Interviewer: The target is an exonuclease from Aquificota, possibly just one domain of it: MLTIFHNFASQIKLEEMARTALAYGTDLIVVSKATGMAAQAGIPTVSRLVFEKGGKLLVTHSLEEALEVLKPKEVFLITDLAEEELRREEVSPEAAFVFFGNYPVKKEEELGKLRFISPKGLSEVAQVCLLFERYKG

The starting minibinder is: GSLFVFVEFERQPDGSLKVTALALVVRSKIKPGSPEGQRLYNEMYAIAEKYAKNNDLESFEKDAKALARKYGIDPKRLGIALIIRKAPPHN

The two are predicted to dock like this:
């Protein structure tokens, strides 16, 4: 499972996303289009966390670039804007799951399948936890 | 020992990648500025150039791990950061 943390501006939120994914045994952190303090301070902190565990960090200017590097077989855009819930049978090791620091724009919605993780209204960090707890086995 | 590889690429308008920076943080017997340290740097740079041509992240990681092993660094202590930026427009 690939997780992509897209368009985050909050340092603390981005660091919490990365810490959570690393705690679940992820060895690759992907950050696309980080801005503000997420870019200025969050990415350096995430780099250090990845260093300590011997993992990988990918930082790109756009979601499209991250997908070009990763070449996942399936892309799920995790957002409460979605009408359809993420189904367990859709999940594979070759799928990418995009979490948004802000709602996706129209152009980004074309890059994958929109899915929500029930219940709606949860923080992005909670959605990452639920992805790993409900869908990774 | 341990090794962290920081590689920056620039995505060109024609879709190609260009290596724009490489930094290594080495915690081993290899001294910065030594002939061995320079060889490690040059070999890692060649791996980055190869990635710029083939866009194959699995091959990059595989090659980087093999290089770490060649220099006595446990591949489990290899960290990799790839930064991909968009080329600025030219006037």
């Amino acid at each position: 499972m690939l997780t992509i943390f897209h368009n985050f501006a909050s340092q603390i939120k981005l660091e919490e996303m990365a810490r959570t994914a690393l705690a679940y045994g992820t060895d690759l952190i992907v950050v696309s289009k980080a801005t503000g303090m997420a870019a200025q301070a969050g990415i350096p902190t995430v780099s250090r966390l990845v260093f300590e565990k011997g993992g990988k960090l990918l930082v790109t200017h756009s979601l499209e670039e991250a997908l070009e590097v990763l070449k996942p077989k399936e892309v799920f855009l995790i957002t409460d804007l979605a009408e359809e819930e993420l189904r367990r049978e859709e999940v594979s090791p070759e799928a990418a799951f995009v979490f948004f620091g802000n709602y996706p724009v129209k152009k980004e919605e074309e890059l994958g399948k929109l899915r929500f993780i029930s219940p709606k209204g949860l923080s992005e960090v909670a959605q990452v936890c639920l992805l790993f707890e409900r869908y990774k086995g | 020992g341990s090794l962290f590889v920081f590689v920056e690429f620039e995505r060109q308008p024609d879709g190609s990648l260009k290596v724009t920076a490489l930094a290594l943080v080495v915690r081993s017997k290899i001294k910065p500025g030594s002939p061995e340290g320079q060889r490690l740097y040059n070999e890692m740079y060649a791996i980055a150039e190869k990635y710029a041509k083939n866009n194959d992240l699995e091959s990059f990681e595989k090659d980087a791990k093999a290089l770490a092993r060649k220099y006595g660094i446990d591949p489990k202590r290899l960290g990799i950061a790839l930064i991909i930026r968009k080329a600025p427009p030219h006037n």

Designer: Every structure and outcome here is a computed prediction, with no measured affinity behind it.

Interviewer: The first mutant has alanine in place of the binder's Tyr51, a helix residue that grazes the target's Val69. What is that likely to do to binding?

Designer: Likely diminish it greatly. No reliable pose emerges, and the starting design remains the incumbent. The ring may support the binder's helix more than its slight contact suggests.

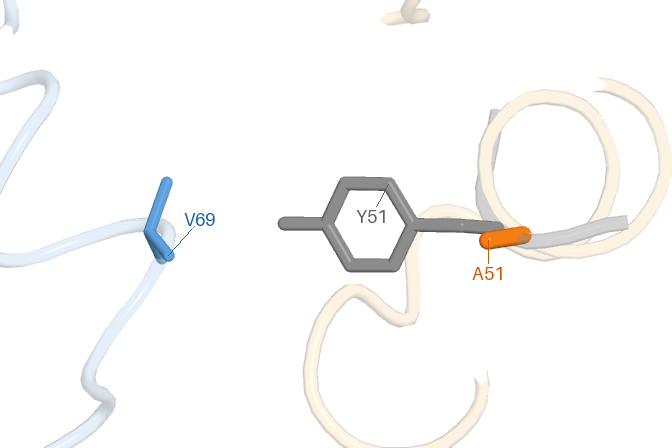
Alanine in place of binder Tyr51 near target Val69, with the old side chain gray, the new one orange and the target's residues blue. Each close-up shows one of several predicted models, with close polar atoms joined by dashes; the description keeps to bonds found in a majority of the models.

Interviewer: The binder's strand residue Lys86 rests against the target's His61. Would you expect glutamate there to destabilise the complex?

Designer: Yes, it is likely destabilised severely, with no dependable placement. The target's Glu65 is nearby, so the new negative charge may be repelled.

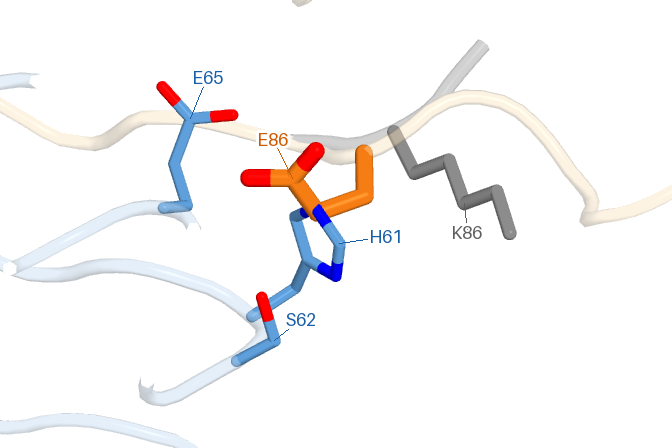
Glutamate in place of binder Lys86, with target His61, Ser62 and Glu65.

Interviewer: Is binding lower or higher with proline in place of the binder's Arg85, which brushes the target's His61?

Designer: Much lower, by prediction, and the pose is uncertain. Proline restricts the backbone and lacks an amide hydrogen, so it probably distorts the strand that pairs with the target.

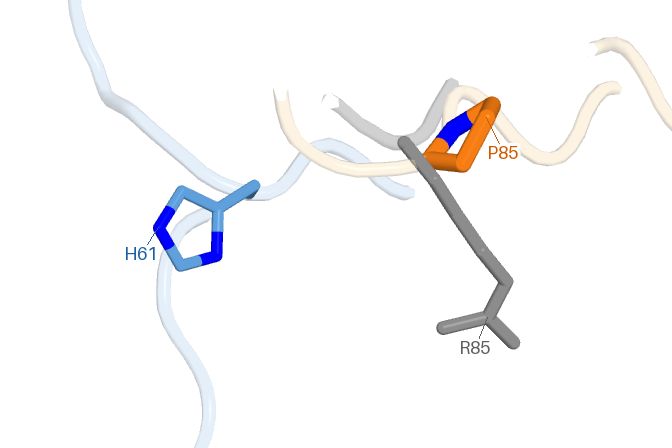
Proline in place of binder Arg85, with target His61.

Interviewer: Take methionine in place of the binder's Phe4, which lies against target Phe51, and aspartate in place of its Leu82, which makes backbone hydrogen bonds with target Leu57 and Val59. Would this mutant be preferred over the incumbent?

Designer: No, the incumbent is predicted to bind far better, and the mutant finds no convincing pose. Aspartate is a poor strand former and costly to bury, but either swap could be responsible.

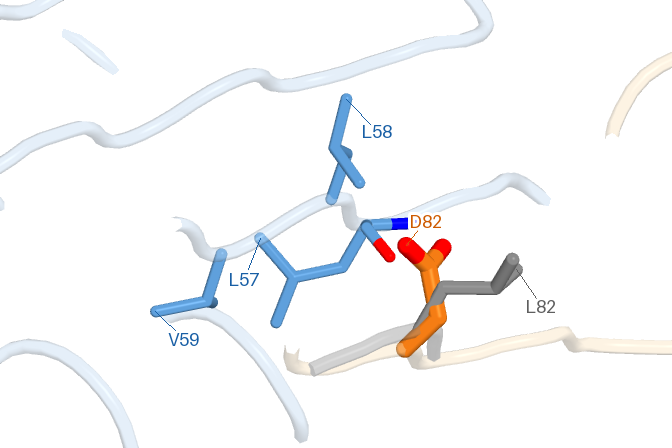
Aspartate in place of binder Leu82, with target Leu57, Leu58 and Val59.

Interviewer: Now phenylalanine replaces the binder's Leu78, which skims target Gly54 and Gly55, and aspartate replaces its Lys86, beside target His61. What is the likely effect on binding?

Designer: Likely a steep drop, with no settled pose. That fits the earlier trouble with an acid at 86, though the phenylalanine's share is unknown.

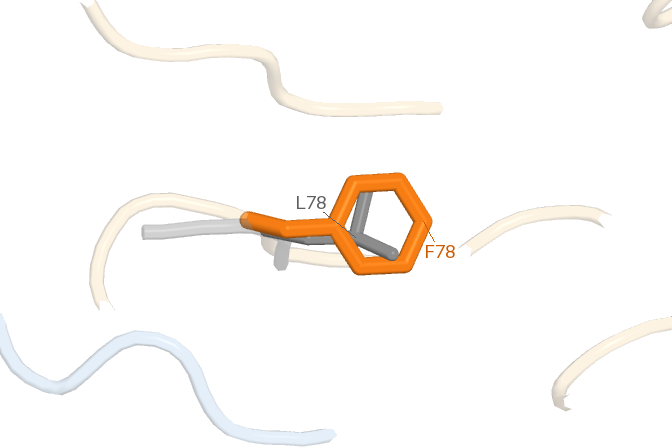
Phenylalanine in place of binder Leu78, with no target residue close enough to draw.

Interviewer: Consider tyrosine in place of the binder's Phe4, against target Phe51, with glutamate in place of its Ile80, which hydrogen-bonds through the backbone to target Gly55 and Leu57 and touches Lys56. Would you expect destabilisation?

Designer: Yes, likely a large one, leaving the placement unresolved. Losing a branched, strand-favouring side chain may loosen the pairing, but the tyrosine could contribute too.

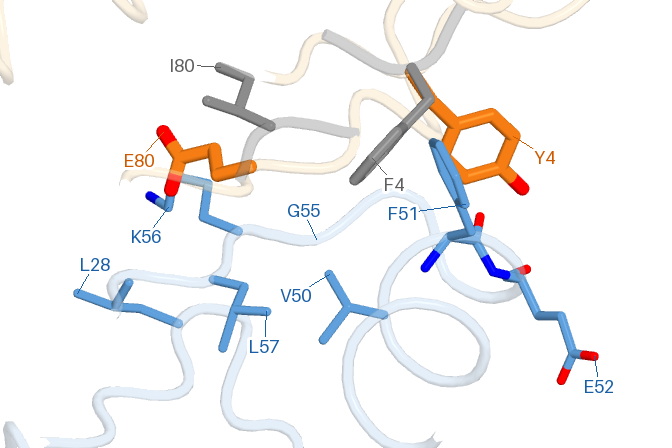
Glutamate and tyrosine in place of binder Ile80 and Phe4, with target residues including Phe51, Gly55, Lys56 and Leu57.

Interviewer: Is binding lower or higher with isoleucine in place of the binder's Leu78 and aspartate in place of its Arg85? The originals lightly touch the target's Gly54–Gly55 loop and His61, respectively.

Designer: Predicted lower, though less drastically, and again without a trustworthy pose. Such faint contacts explain little, and the two swaps can't be separated.

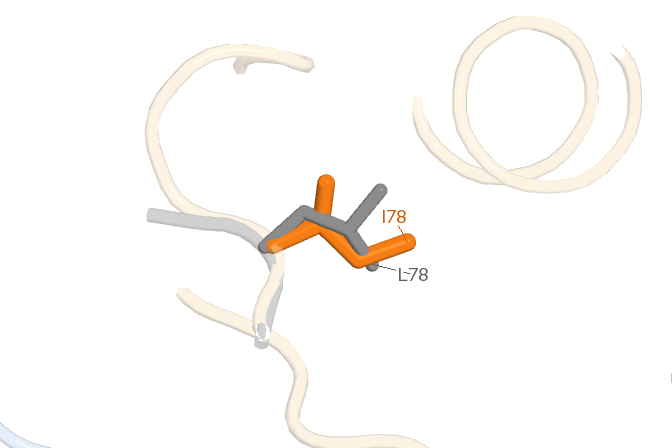
Isoleucine in place of binder Leu78, with no target residue near enough to show.

Interviewer: The binder's Leu57, on its second helix, leans on target Val69. Would glutamine there be preferred for engaging the target?

Designer: No, the incumbent is expected to bind far better, and the mutant has no clear pose. A polar amide probably suits this greasy patch poorly.

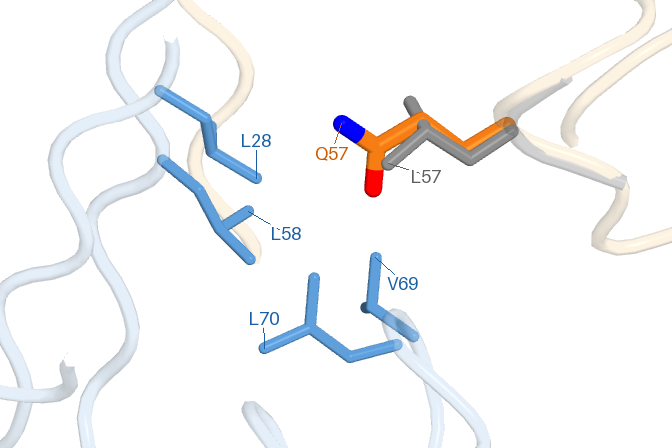
Glutamine in place of binder Leu57, with target Leu28, Leu58, Val69 and Leu70.

Interviewer: What about leucine in place of the binder's Tyr51 and proline in place of its Arg85, residues that just reach target Val69 and His61, respectively?

Designer: They likely diminish binding sharply, and no firm pose appears. The proline did that alone, so we learn little about leucine.

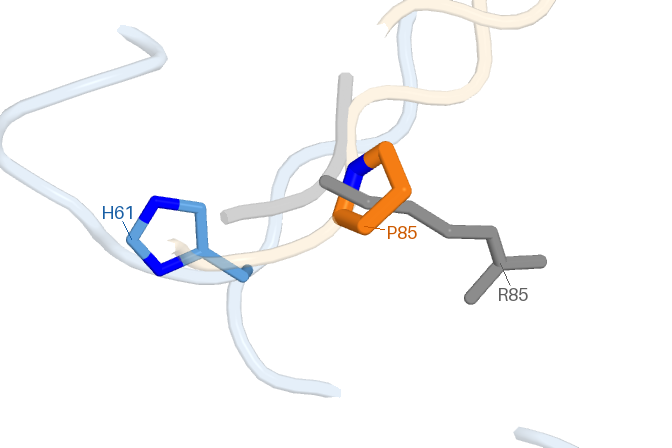
Proline in place of binder Arg85, with target His61.

Interviewer: Would you expect lysine in place of the binder's Ala81, which sits against target Leu57, plus histidine in place of its Arg85, at the edge of target His61, to destabilise the complex?

Designer: Yes, likely by a lot, with the pose left in doubt. A long, charged lysine may not fit that hydrophobic spot, though the histidine isn't cleared.

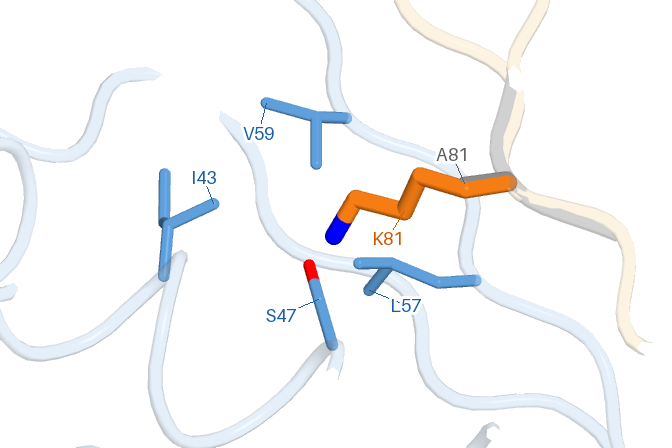
Lysine in place of binder Ala81, with target Ile43, Ser47, Leu57 and Val59.

Interviewer: The binder's loop residue Asn55 has a backbone hydrogen bond with target Lys71. Is binding lower or higher with leucine there?

Designer: Much higher, by prediction, so this becomes the incumbent. Leu55 settles on target Val69, and the binder's Leu57 gains contact with target Leu28 and Lys56. The extra nonpolar packing probably outweighs the hydrogen bond, which is no longer seen.

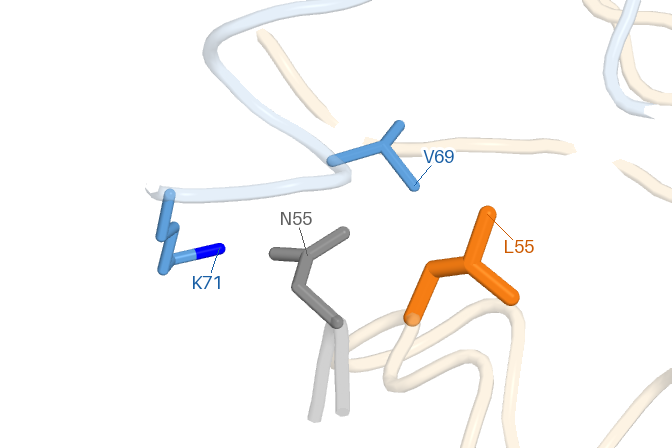
Leucine in place of binder Asn55, with target Val69 and Lys71.

Interviewer: Keeping Leu55, put aspartate in place of the binder's Phe4, which touches target Phe51, and valine in place of its Ala81, now touching target Phe51 and Leu57. Would that be preferred?

Designer: Yes, it is predicted to bind better, and both swaps carry forward. Asp4 still meets target Phe51, while Val81 keeps alanine's contacts and adds target Ser47. Valine favours strands and may fill the space better, but neither swap is tested alone.

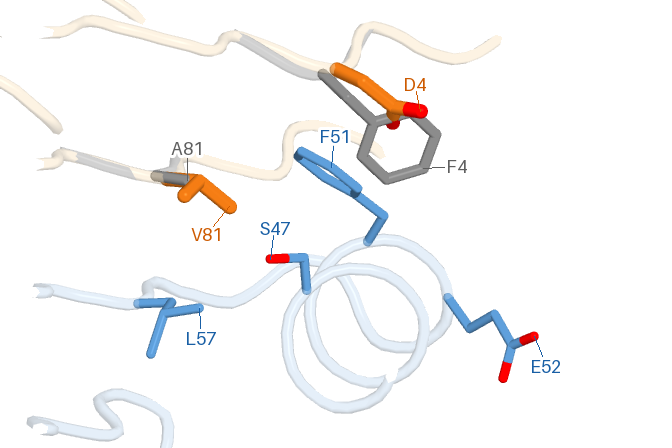
Valine and aspartate in place of binder Ala81 and Phe4, with target Ser47, Phe51, Glu52 and Leu57.

Interviewer: In this incumbent, the binder's Tyr51 has no consistent target contact. What is phenylalanine in its place likely to do?

Designer: Likely enhance binding, making it the new incumbent. The binder's Phe51 rests on target Val69. Its Leu55 gains contact with target Glu68 and a backbone hydrogen bond to Lys71, and its Ile80 meets target Lys56, although its Ile84 loses target Leu58. Given alanine's result, I infer that the ring matters and sits better here without a hydroxyl.

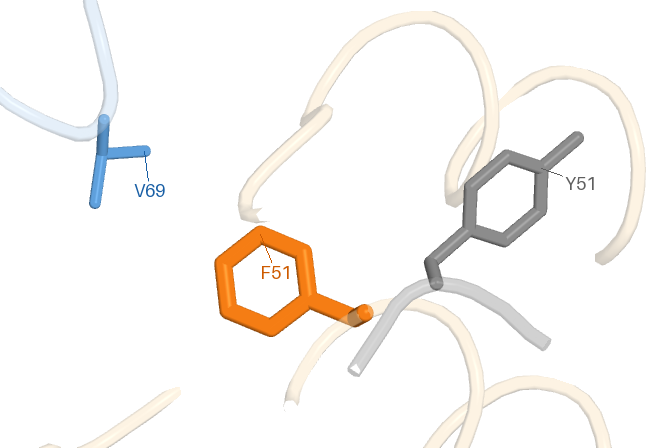
Phenylalanine in place of binder Tyr51, with target Val69.

Interviewer: Next, methionine replaces the binder's Val5, which grazes target Phe51, and tyrosine replaces its Glu61. That helix glutamate packs and forms a salt bridge with target Lys56, but lies near the like-charged Asp27. Would you expect destabilisation?

Designer: No, stability likely stays about the same, so the incumbent stands. Met5 still only grazes target Phe51, and Tyr61 lies against target Lys56. The binder's Leu57 trades target Leu28 for Val69, its Leu82 gains target Leu58, its Ile80 loses target Lys56, and its Lys65 nears that same positive charge. Losing both the salt bridge and the repulsion may roughly balance out.

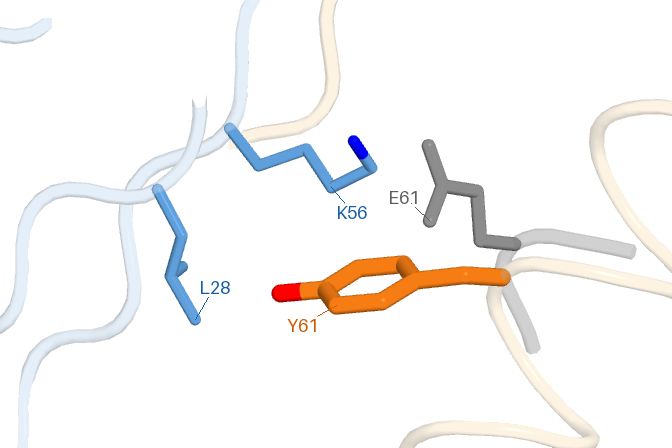
Tyrosine in place of binder Glu61, with target Leu28 and Lys56.

Interviewer: Is binding lower or higher with proline in place of the binder's Glu61, the partner of target Lys56, and leucine in place of its Gly79, which skirts target Phe51, Gly54 and Gly55?

Designer: Far lower, by prediction, with no credible pose. Proline could disrupt the helix, leucine could crowd the target's loop, or both.

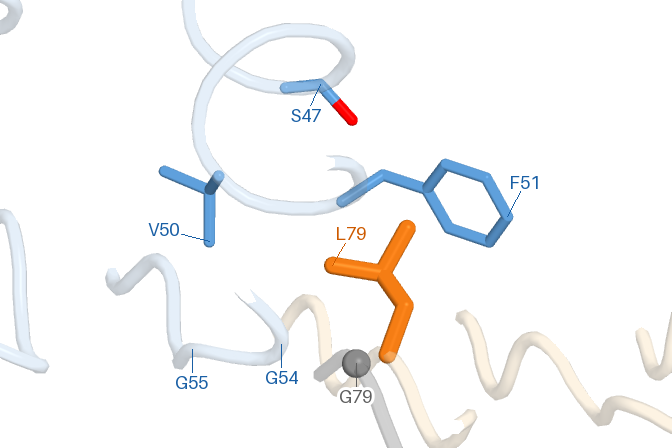
Leucine in place of binder Gly79, with target Ser47, Val50, Phe51, Gly54 and Gly55.

Interviewer: Would arginine alone in place of the binder's Glu61, between target Asp27 and Lys56, be preferred?

Designer: No, the incumbent is expected to bind better. Arg61 still lies against target Lys56, but a salt bridge has become a meeting of positive charges, which probably explains the loss.

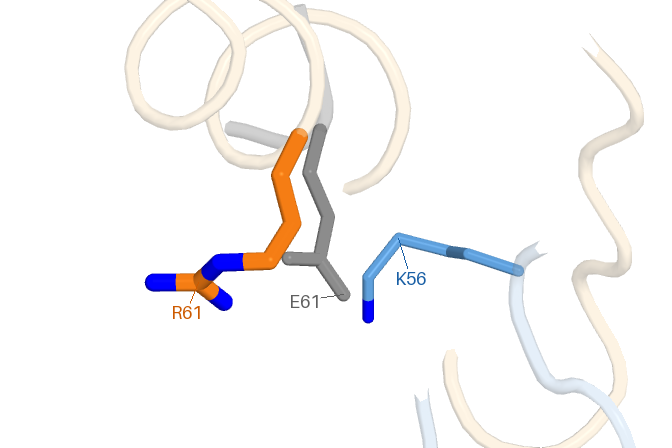
Arginine in place of binder Glu61, with target Lys56.

Interviewer: What is asparagine in place of the binder's Asp4, which contacts target Phe51, likely to do to binding?

Designer: Likely nothing, and the incumbent keeps Asp4. Asparagine makes the same contact, suggesting that the charge is unimportant.

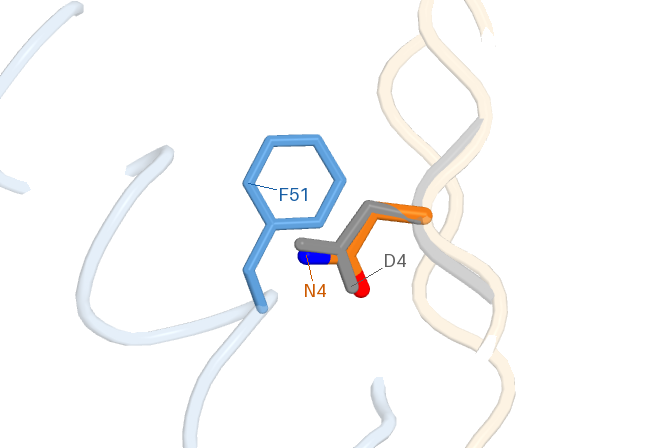
Asparagine in place of binder Asp4, with target Phe51.

Interviewer: Which design is best overall?

Designer: The one carrying Asp4, Phe51, Leu55 and Val81, which has a confidently modelled interface and is predicted to bind far better than the start: GSLDVFVEFERQPDGSLKVTALALVVRSKIKPGSPEGQRLYNEMYAIAEKFAKNLDLESFEKDAKALARKYGIDPKRLGIVLIIRKAPPHN

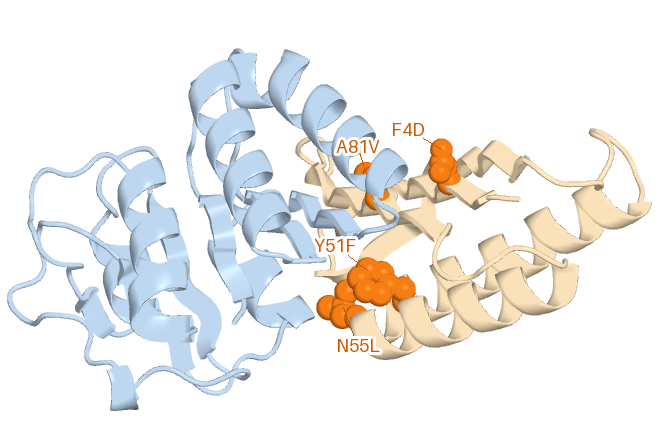
The whole final complex, with the target pale blue, the binder pale orange and side chains that differ from the start as orange spheres.

Interviewer: So what does this target want from a binder?

Designer: The predictions favour an intact strand at binder positions 80 to 84, pairing backbone to backbone with target Gly55, Leu57 and Val59. Its side chains are hydrophobic, including valine at 81 facing target Ser47, Phe51 and Leu57.

They also favour nonpolar residues beside that strand: binder Phe51 on target Val69, binder Leu55 by target Glu68 and Lys71, and binder Leu57 on target Leu28. Around the edges, the binder keeps Lys86 against target His61, Glu61 paired with target Lys56, and an untested Arg11 bridging to target Glu65 and Glu68. At binder position 4, aspartate and asparagine serve about equally.

In the binder, the predictions argue against alanine at 51, glutamine at 57, arginine at 61, proline at 85 and an acid at 86. Charges at 80 to 82, proline at 61 and bulk at 79 also look risky, though each appears only alongside another swap.